Client: My target is the ubiquitin-like domain of bovine ubiquitin domain-containing protein 1, and my binder is an antibody Fv.

Target sequence: FPLKVRLSTGKDVRLSASLPDTVGQLKRQLHTQEGIEPSWQRWFFSGKLLTDRTRLQETKIQKDFVIQVIINQPPP

Starting design: VH: QVQLQESGPGLVKPSETLSLTCAVSGHSFDDDHAYGWIRQPPGRGLEWIGSIFVDESGTTNPSLKSRATISVDTSKNQFSLKLNSVTAADTAVYYCARTAEGQLYFAYWGQGTLVTVSS VL: DIQLTQSPSFLSASVGDRVTIICRASQGILDTLAWYQQKPGKAPKLLIYAASNLQSGVPSRFSGSGSGTEFTLTISSLQPEDFATYYCQQYTIFPLTFGQGTKVEIK

A model of the two together, with the target as the first chain:
């Protein structure tokens, strides 16, 4: 199902997700699509920090819900 | 127990940089908490400035148009705020705060420090 | 951005009254809403998290309810130490935002 991700940069990104997917797998998909290193990504759903081993099925996330991602951007 | 204390100059001239430090005691910085800055203009409501994690990942309020920078110094158990190009509109009481574990609401607050922007 | 609007902005009440404060969100936020109490010259104090959970050390006369777009804070029997300003805050989506506050005054 489509998963909407809102980056702390203000950009919205859509990923292809399944309930068994882990946050770590989805971070790698975001990396492939947007070039953002997984180690720079902190994922939040409904005010809670998600760990890399968290599966989407362990959350209340559904189609059209938005995950918030804080990106650690190194200074220039 | 956990205590937070703001410090920094109480008076800043317009166009200069506001710089504040929050000293944290009774708690070592970890990945399960965020450390934030919130401000309150005199007689007004609360505004979130930004939050940061120990790895320096974080975000700031877009309303501040990238003027705010938050940083962490784990060796001193402190985190800091810099706000560039201040005006009178930045006059406020500034609070530092820490979240509850794994959450984004703020369970522990400093006492607040008034920063006045004036010539 | 999520705008939170509190009703009323000002409330005058007597000791012993039941007080209800409403917080409305401009869009659905599930249950990730907190309530804070602030007395003059003091930092905000957390009362309620996740809409309805009472923070440790907060008197049981405080309660919260709601989900989605409408939330309430209730004080079942107002005490002299409850005269303060109350803020709701959503922590669902960045930027984190606060309501404009509700000042509770003695009648």
């Amino acid at each position: 199902f489509p998963l909407k991700v809102r980056l702390s940069t203000g950009k919205d990104v859509r990923l292809s997700a399944s309930l068994p997917d882990t946050v770590g797998q989805l971070k790698r998909q975001l990396h492939t699509q947007e070039g953002i290193e997984p180690s720079w990504q902190r994922w939040f759903f409904s005010g809670k920090l998600l760990t890399d081993r968290t599966r989407l099925q362990e959350t209340k996330i559904q189609k059209d819900f938005v995950i918030q991602v804080i990106i650690n951007q190194p200074p220039p | 127990q956990v205590q937070l204390q703001e410090s920094g100059p109480g008076l800043v001239k317009p166009s200069e940089t506001l710089s504040l430090t929050c000293a944290v005691s009774g708690h070592s910085f970890d990945d399960d908490h965020a450390y934030g800055w919130i401000r309150q203009p005199p007689g007004r409501g609360l505004e979130w400035i930004g939050s940061i994690f120990v790895d320096e990942s974080g975000t700031t309020n877009p309303s501040l148009k990238s003027r705010a920078t938050i940083s962490v110094d784990t060796s001193k158990n402190q985190f800091s705020l810099k706000l560039n190009s201040v005006t009178a509109a930045d006059t406020a009481v500034y609070y530092c705060a820490r979240t509850a574990e794994g959450q984004l609401y703020f369970a522990y607050w400093g006492q607040g420090t008034l920063v006045t922007v004036s010539s | 951005d999520i705008q939170l609007t509190q009703s009323p902005s000002f409330l005058s009440a007597s000791v012993g009254d039941r007080v209800t404060i409403i917080c409305r969100a401009s869009q659905g936020i599930l249950d990730t809403l907190a309530w804070y109490q602030q007395k003059p010259g003091k930092a905000p104090k957390l009362l309620i998290y996740a809409a309805s959970n009472l923070q440790s050390g907060v008197p049981s006369r405080f309660s919260g309810s709601g989900s989605g777009t409408e939330f309430t804070l209730t004080i079942s029997s107002l005490q002299p130490e409850d005269f303060a300003t109350y803020y709701c805050q959503q922590y669902t989506i960045f930027p984190l935002t606060f309501g404009q506050g509700t000042k509770v005054e003695i009648k």

How does the antibody sit on it?

Consultant: All structures here are predicted, and each effect rests on a computed interface score, not a measurement. Numbering is sequential along each chain, and binder residues are marked heavy or light.

In CDR-H1 and CDR-H2, heavy Asp31 and Asp55 form salt bridges with target Arg42, heavy Ser57 hydrogen-bonds to it, and heavy Phe53 lies against it and target Phe44. CDR-H3 makes backbone hydrogen bonds with target Gly47 and Leu49. Light Leu30 covers target Phe45 and Phe65, light Thr32 hydrogen-bonds to target Ser46, and light Ile93 and Phe94 meet the target strand carrying Gln68.

Client: What does heavy F53G do?

Consultant: This variant scores far below the start. Glycine removes the ring that rests on target Arg42 and Phe44, and no reliable pose emerges. The likely cost is lost packing, perhaps with a floppier loop. The start remains the working design.

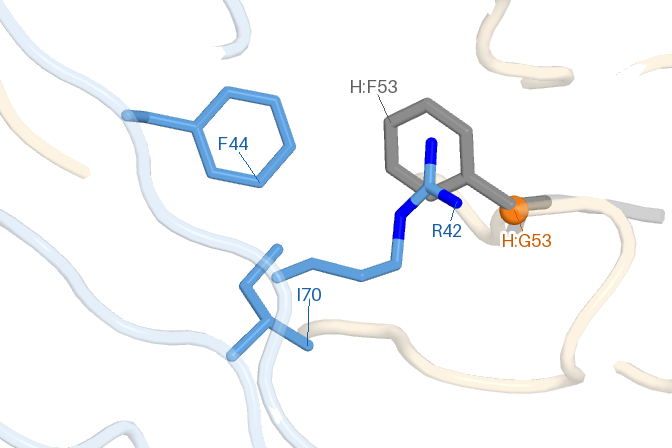
Heavy F53G with target Arg42, Phe44 and Ile70, the old side chain in gray, the new in orange and the target's residues in blue. These views use one predicted model apiece and draw its polar contacts as dashes; the text follows the consensus of the predictions, so the two can differ.

Client: And heavy D55Q?

Consultant: It is predicted to bind more weakly. The aspartate pairs with target Arg42 and has a backbone hydrogen bond with target Asn72. Neutral glutamine cannot form a salt bridge, which may explain the drop, but the variant's pose is too uncertain to tell.

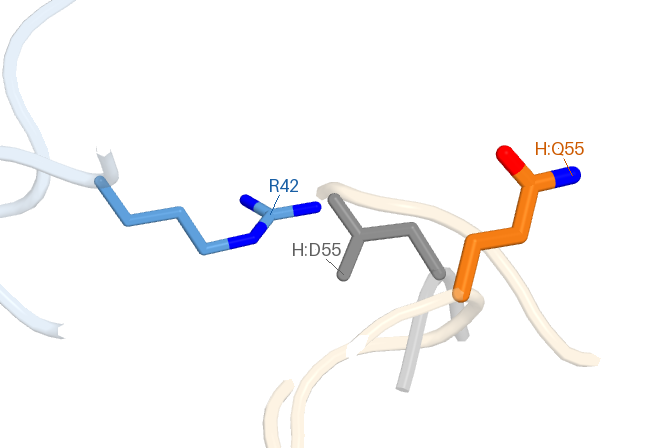
Heavy D55Q, laid onto the earlier design's pose, beside target Arg42.

Client: How does light I93A, in CDR-L3, fare?

Consultant: It scores about level with the start and is not kept. Isoleucine leans on target Gln68, which alanine hardly reaches. Meanwhile heavy Phe53 picks up target Ile70, and light Phe94 gains a backbone hydrogen bond with target Gln68. Either these compensate or the lost packing matters little.

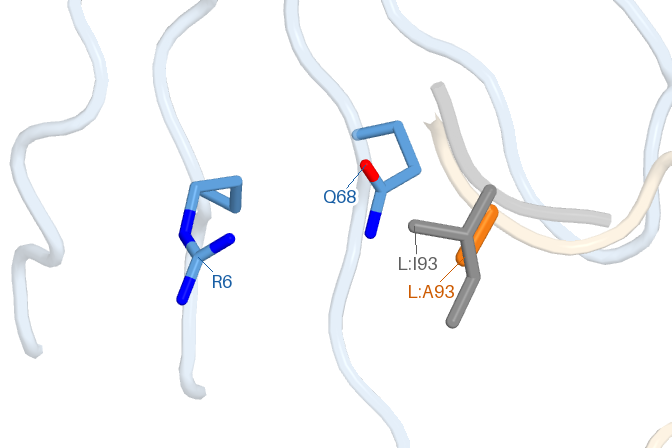
Light I93A with target Arg6 and Gln68.

Client: What about its neighbor, with light F94S?

Consultant: That variant is inferior by the score. Phenylalanine lies across target Gln68 and Ile70, whereas with serine the antibody cannot be placed with confidence. A small polar side chain probably covers this partly hydrophobic strand surface poorly.

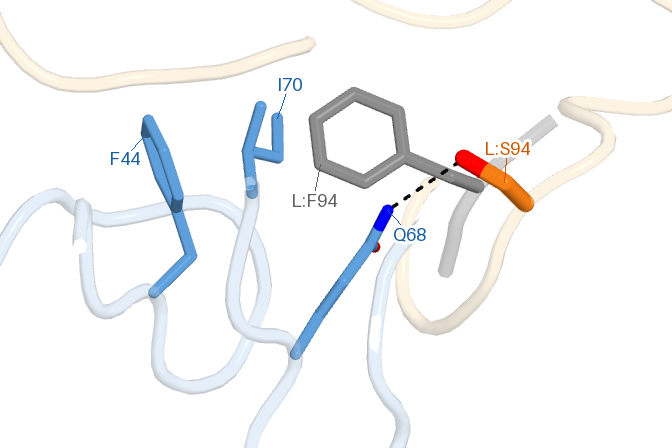
Light F94S with target Phe44, Gln68 and Ile70.

Client: What happens with heavy S57M?

Consultant: Predicted binding is essentially unchanged, so serine stays. Methionine gives up the hydrogen bond to target Arg42 and instead stretches along target Trp40, Gln41 and Arg42, still touching Asn72. Broader packing seems to be an even trade for the polar contact.

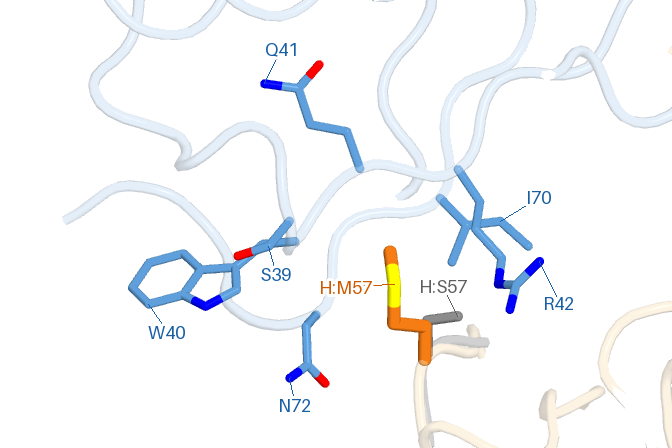
Heavy S57M with target residues including Trp40, Gln41, Arg42 and Asn72.

Client: And light I93F?

Consultant: It is roughly tied with the start and is left behind. The ring keeps target Gln68 and adds target Phe65, which light Thr92 now also contacts. Since neither shrinking nor enlarging this side chain moves the score, the position appears tolerant.

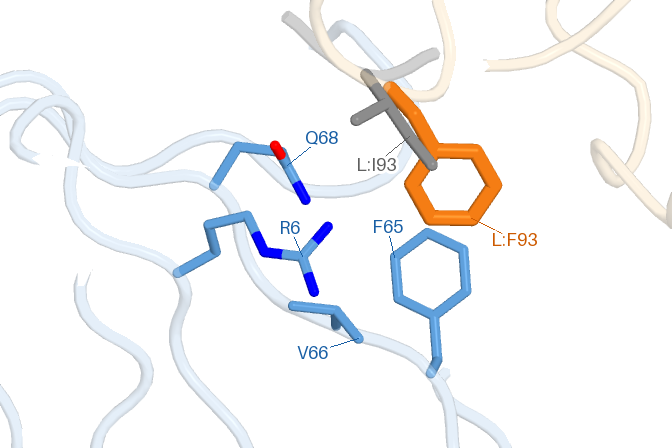
Light I93F with target Arg6, Phe65, Val66 and Gln68.

Client: In CDR-L1, what does light L30K do?

Consultant: The variant is expected to be a weaker binder. Leucine sits against two target rings, Phe45 and Phe65. There is no trustworthy pose for lysine, but putting a charge on that aromatic patch would plausibly mean shedding water with no acidic partner in return.

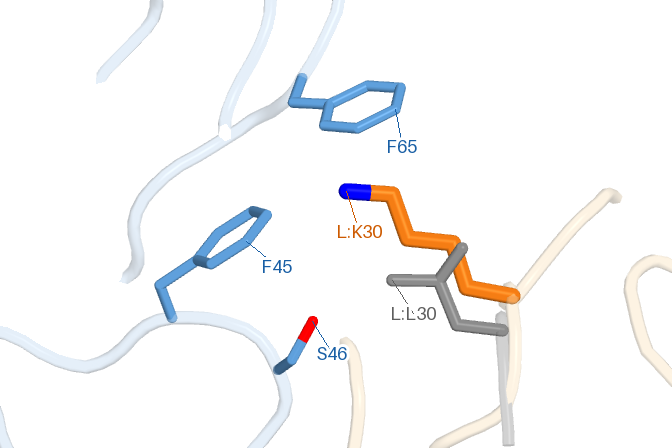
Light L30K with target Phe45, Ser46 and Phe65.

Client: How about light T32A, in the same loop?

Consultant: This one is predicted to bind more tightly, and it becomes the working design. Alanine loses the hydrogen bond to target Ser46 but stays snug against it. Elsewhere, heavy Phe53 reaches target Ile70, and heavy Asp55 gains packing and a hydrogen bond with target Asn72. The smaller side chain may let the whole antibody settle better, outweighing the lost bond.

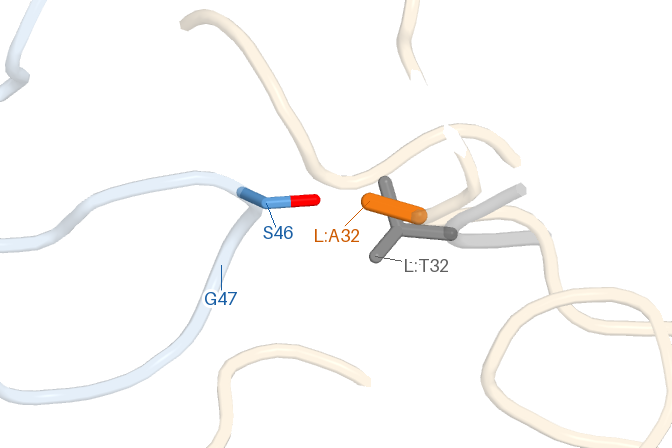
Light T32A with target Ser46 and Gly47.

Client: What comes of heavy F53Y and heavy T59I together?

Consultant: The pair scores above the working design, and both substitutions are carried forward. Heavy Ile59 presses on target Ser8, which threonine only grazes. Heavy Tyr53 keeps target Arg42 but, in this model, loses the phenylalanine's contacts with target Phe44 and Ile70. Also gone are the salt bridge from heavy Asp31, a hydrogen bond from heavy Asp55 to target Asn72, and the backbone bond between heavy Leu104 and target Gly47. These contacts do not explain the gain, and neither substitution can be credited alone.

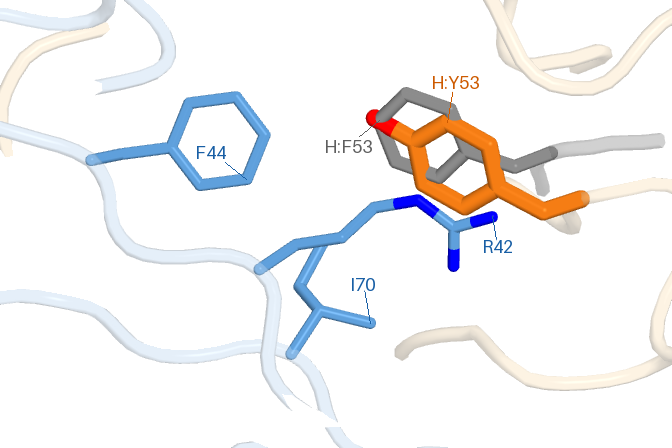
Heavy F53Y with target Arg42, Phe44 and Ile70.

Client: And heavy G58S, also in CDR-H2?

Consultant: The score hardly moves, and glycine is retained. It only skims target Ser8, Ile70 and Ile71, and serine likewise just brushes the first two. There seems to be room for a small side chain, but little for it to do.

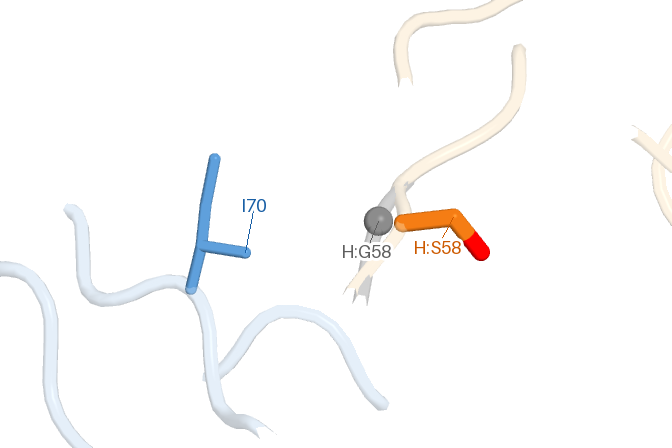
Heavy G58S beside target Ile70.

Client: What about heavy D31E with heavy D55S?

Consultant: Together they are inferior to the working design by the score. The longer heavy Glu31 makes a salt bridge and a backbone hydrogen bond with target Arg42, which the aspartate scarcely reaches. Heavy Ser55, however, has no salt bridge to that arginine and only faintly touches target Gln73, Pro74 and Pro75. Heavy Ser57 lets go of target Arg42 and Asn72, and heavy Leu104 of target Gly47, though light Ile93 gains target Val66. The losses may outweigh the gains, but the two substitutions cannot be separated.

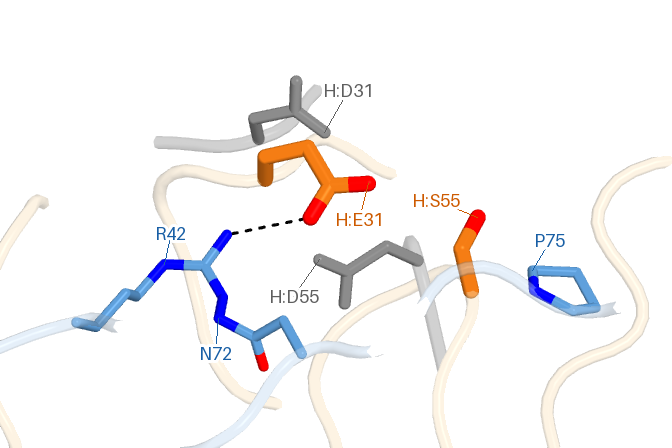
Heavy D31E and D55S with target Arg42, Asn72 and Pro75.

Client: How does light F94I compare?

Consultant: It is expected to be a stronger binder and takes over as the working design. Isoleucine keeps the packing and backbone hydrogen bond with target Gln68, loses target Ile70, and adds a backbone hydrogen bond with target Arg6. The heavy chain rearranges too. Heavy Glu56 replaces heavy Asp55 in the salt bridge to target Arg42, and replaces heavy Ser57 against target Asn72. That arginine also loses its bond to heavy Ser57 and gains a backbone one with heavy Asp31. A more compact, still hydrophobic side chain may allow a better overall seating.

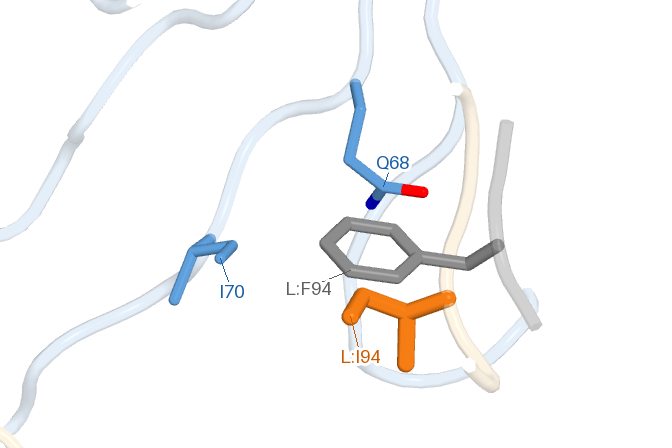
Light F94I with target Gln68 and Ile70.

Client: What does heavy D31S do from there?

Consultant: It scores on a par with the working design, which stands. Aspartate and serine make the same backbone hydrogen bond with target Arg42, so the charge here appears dispensable in this arrangement.

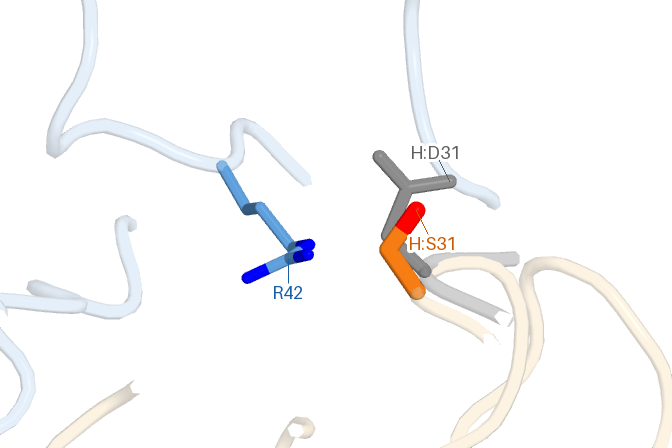
Heavy D31S beside target Arg42.

Client: And heavy Y53Q combined with light I94T?

Consultant: That variant is predicted to bind far more weakly. Heavy Tyr53 now rests on target Arg42 and Ile70; glutamine keeps the arginine, loses Ile70, and hydrogen-bonds to target Arg42 and Asn72. Light Thr94 adds a hydrogen bond to target Gln68 but loses the backbone bond with target Arg6. New polar bonds, which compete with water, apparently cannot replace hydrophobic bulk, though either substitution could be mainly responsible.

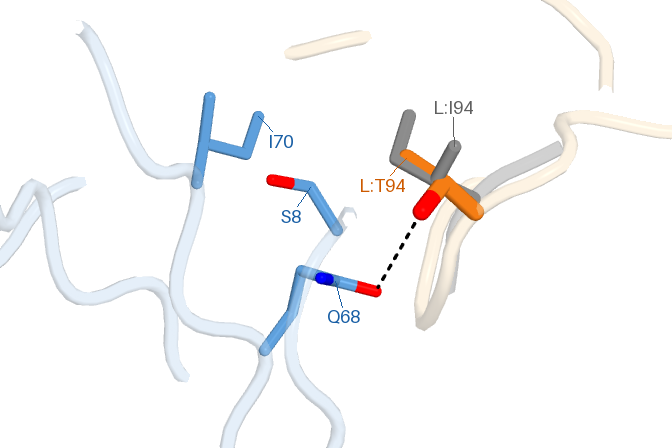
Light I94T with target Ser8, Gln68 and Ile70.

Client: What about heavy D31E with heavy D55N?

Consultant: Expected binding is about the same, and neither is adopted. Heavy Glu31 preserves the backbone hydrogen bond with target Arg42, while heavy Asn55, like the aspartate, merely grazes target Pro74 and Pro75. Earlier variants lacking this aspartate score lower, but its charge probably matters less now that heavy Glu56 supplies the salt bridge.

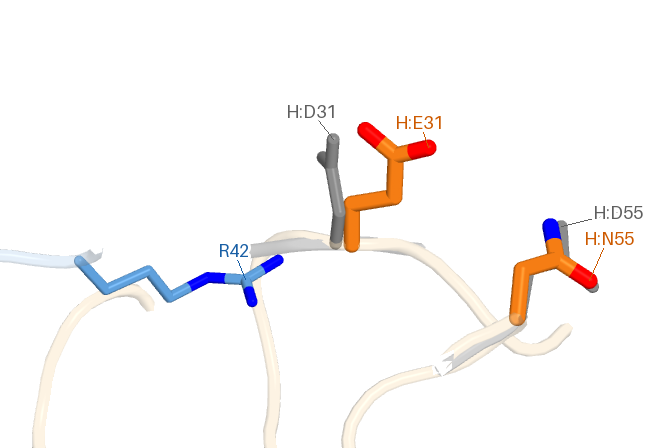
Heavy D31E and D55N beside target Arg42.

Client: How does light T92P, in CDR-L3, fare?

Consultant: It scores far below the working design. Threonine has only glancing contact with target Ser46, Gly47 and Gln68, whereas proline sits against Ser46. Across the interface, heavy Glu56 loses target Arg42 and Asn72, and heavy Ser57 loses its backbone bond with target Gln73. Heavy Asp55 regains its salt bridge, and heavy Ser57 and Ile59 meet target Asn72 and Ser8, respectively. Proline restricts the backbone and lacks an amide hydrogen, so it may distort the loop and shift the pose.

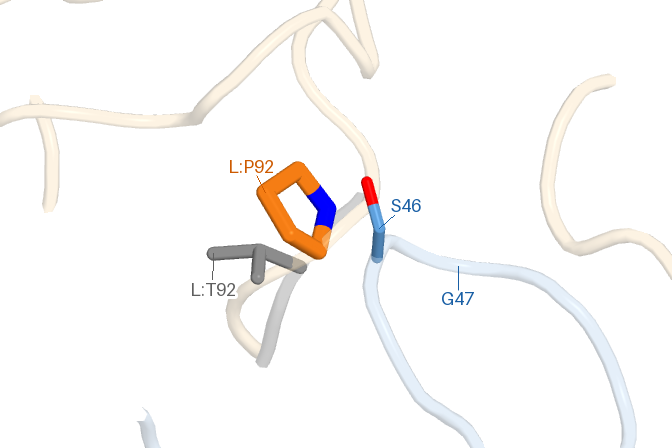
Light T92P with target Ser46 and Gly47.

Client: Which design is best overall?

Consultant: The one carrying heavy F53Y and T59I with light T32A and F94I. It is far superior to the start by the score, and its interface is predicted with confidence.

Final design: VH: QVQLQESGPGLVKPSETLSLTCAVSGHSFDDDHAYGWIRQPPGRGLEWIGSIYVDESGITNPSLKSRATISVDTSKNQFSLKLNSVTAADTAVYYCARTAEGQLYFAYWGQGTLVTVSS VL: DIQLTQSPSFLSASVGDRVTIICRASQGILDALAWYQQKPGKAPKLLIYAASNLQSGVPSRFSGSGSGTEFTLTISSLQPEDFATYYCQQYTIIPLTFGQGTKVEIK

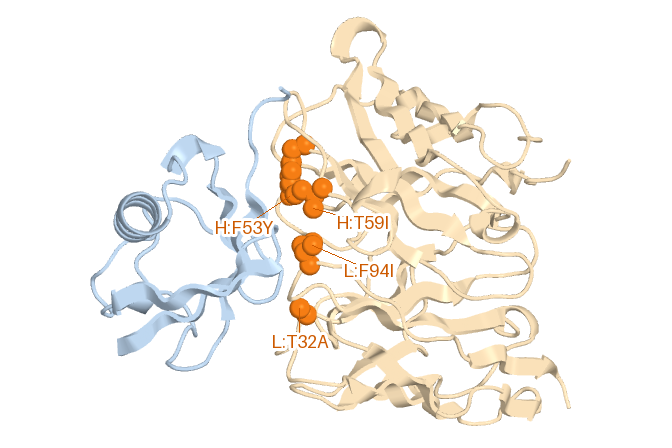
The final complex, with the target pale blue, the binder pale orange and the side chains that differ from the start as orange spheres.

Client: So what does this target want from a binder?

Consultant: The predictions favor an aromatic residue at heavy 53 against target Arg42 and Ile70, with an acidic partner for that arginine nearby, here heavy Glu56. They favor hydrophobic side chains at light 30, over target Phe45 and Phe65, and at light 94, where isoleucine does best of those tried beside target Gln68. A small alanine at light 32 suits target Ser46. Heavy Ile59 ends up on target Ile70, though its separate worth is unknown. Heavy Gly102, heavy Leu104 and light Tyr91 also hold target Leu49, Phe44 and Gly47, respectively, but no variant tests them.

Heavy 31, 57 and 58 and light 93 tolerate the single substitutions tried. The predictions argue against glycine at heavy 53, lysine at light 30, serine at light 94, proline at light 92, and making heavy 53 and light 94 polar together. They also give no automatic reward for extra hydrogen bonds, so judge each substitution by how the whole interface responds.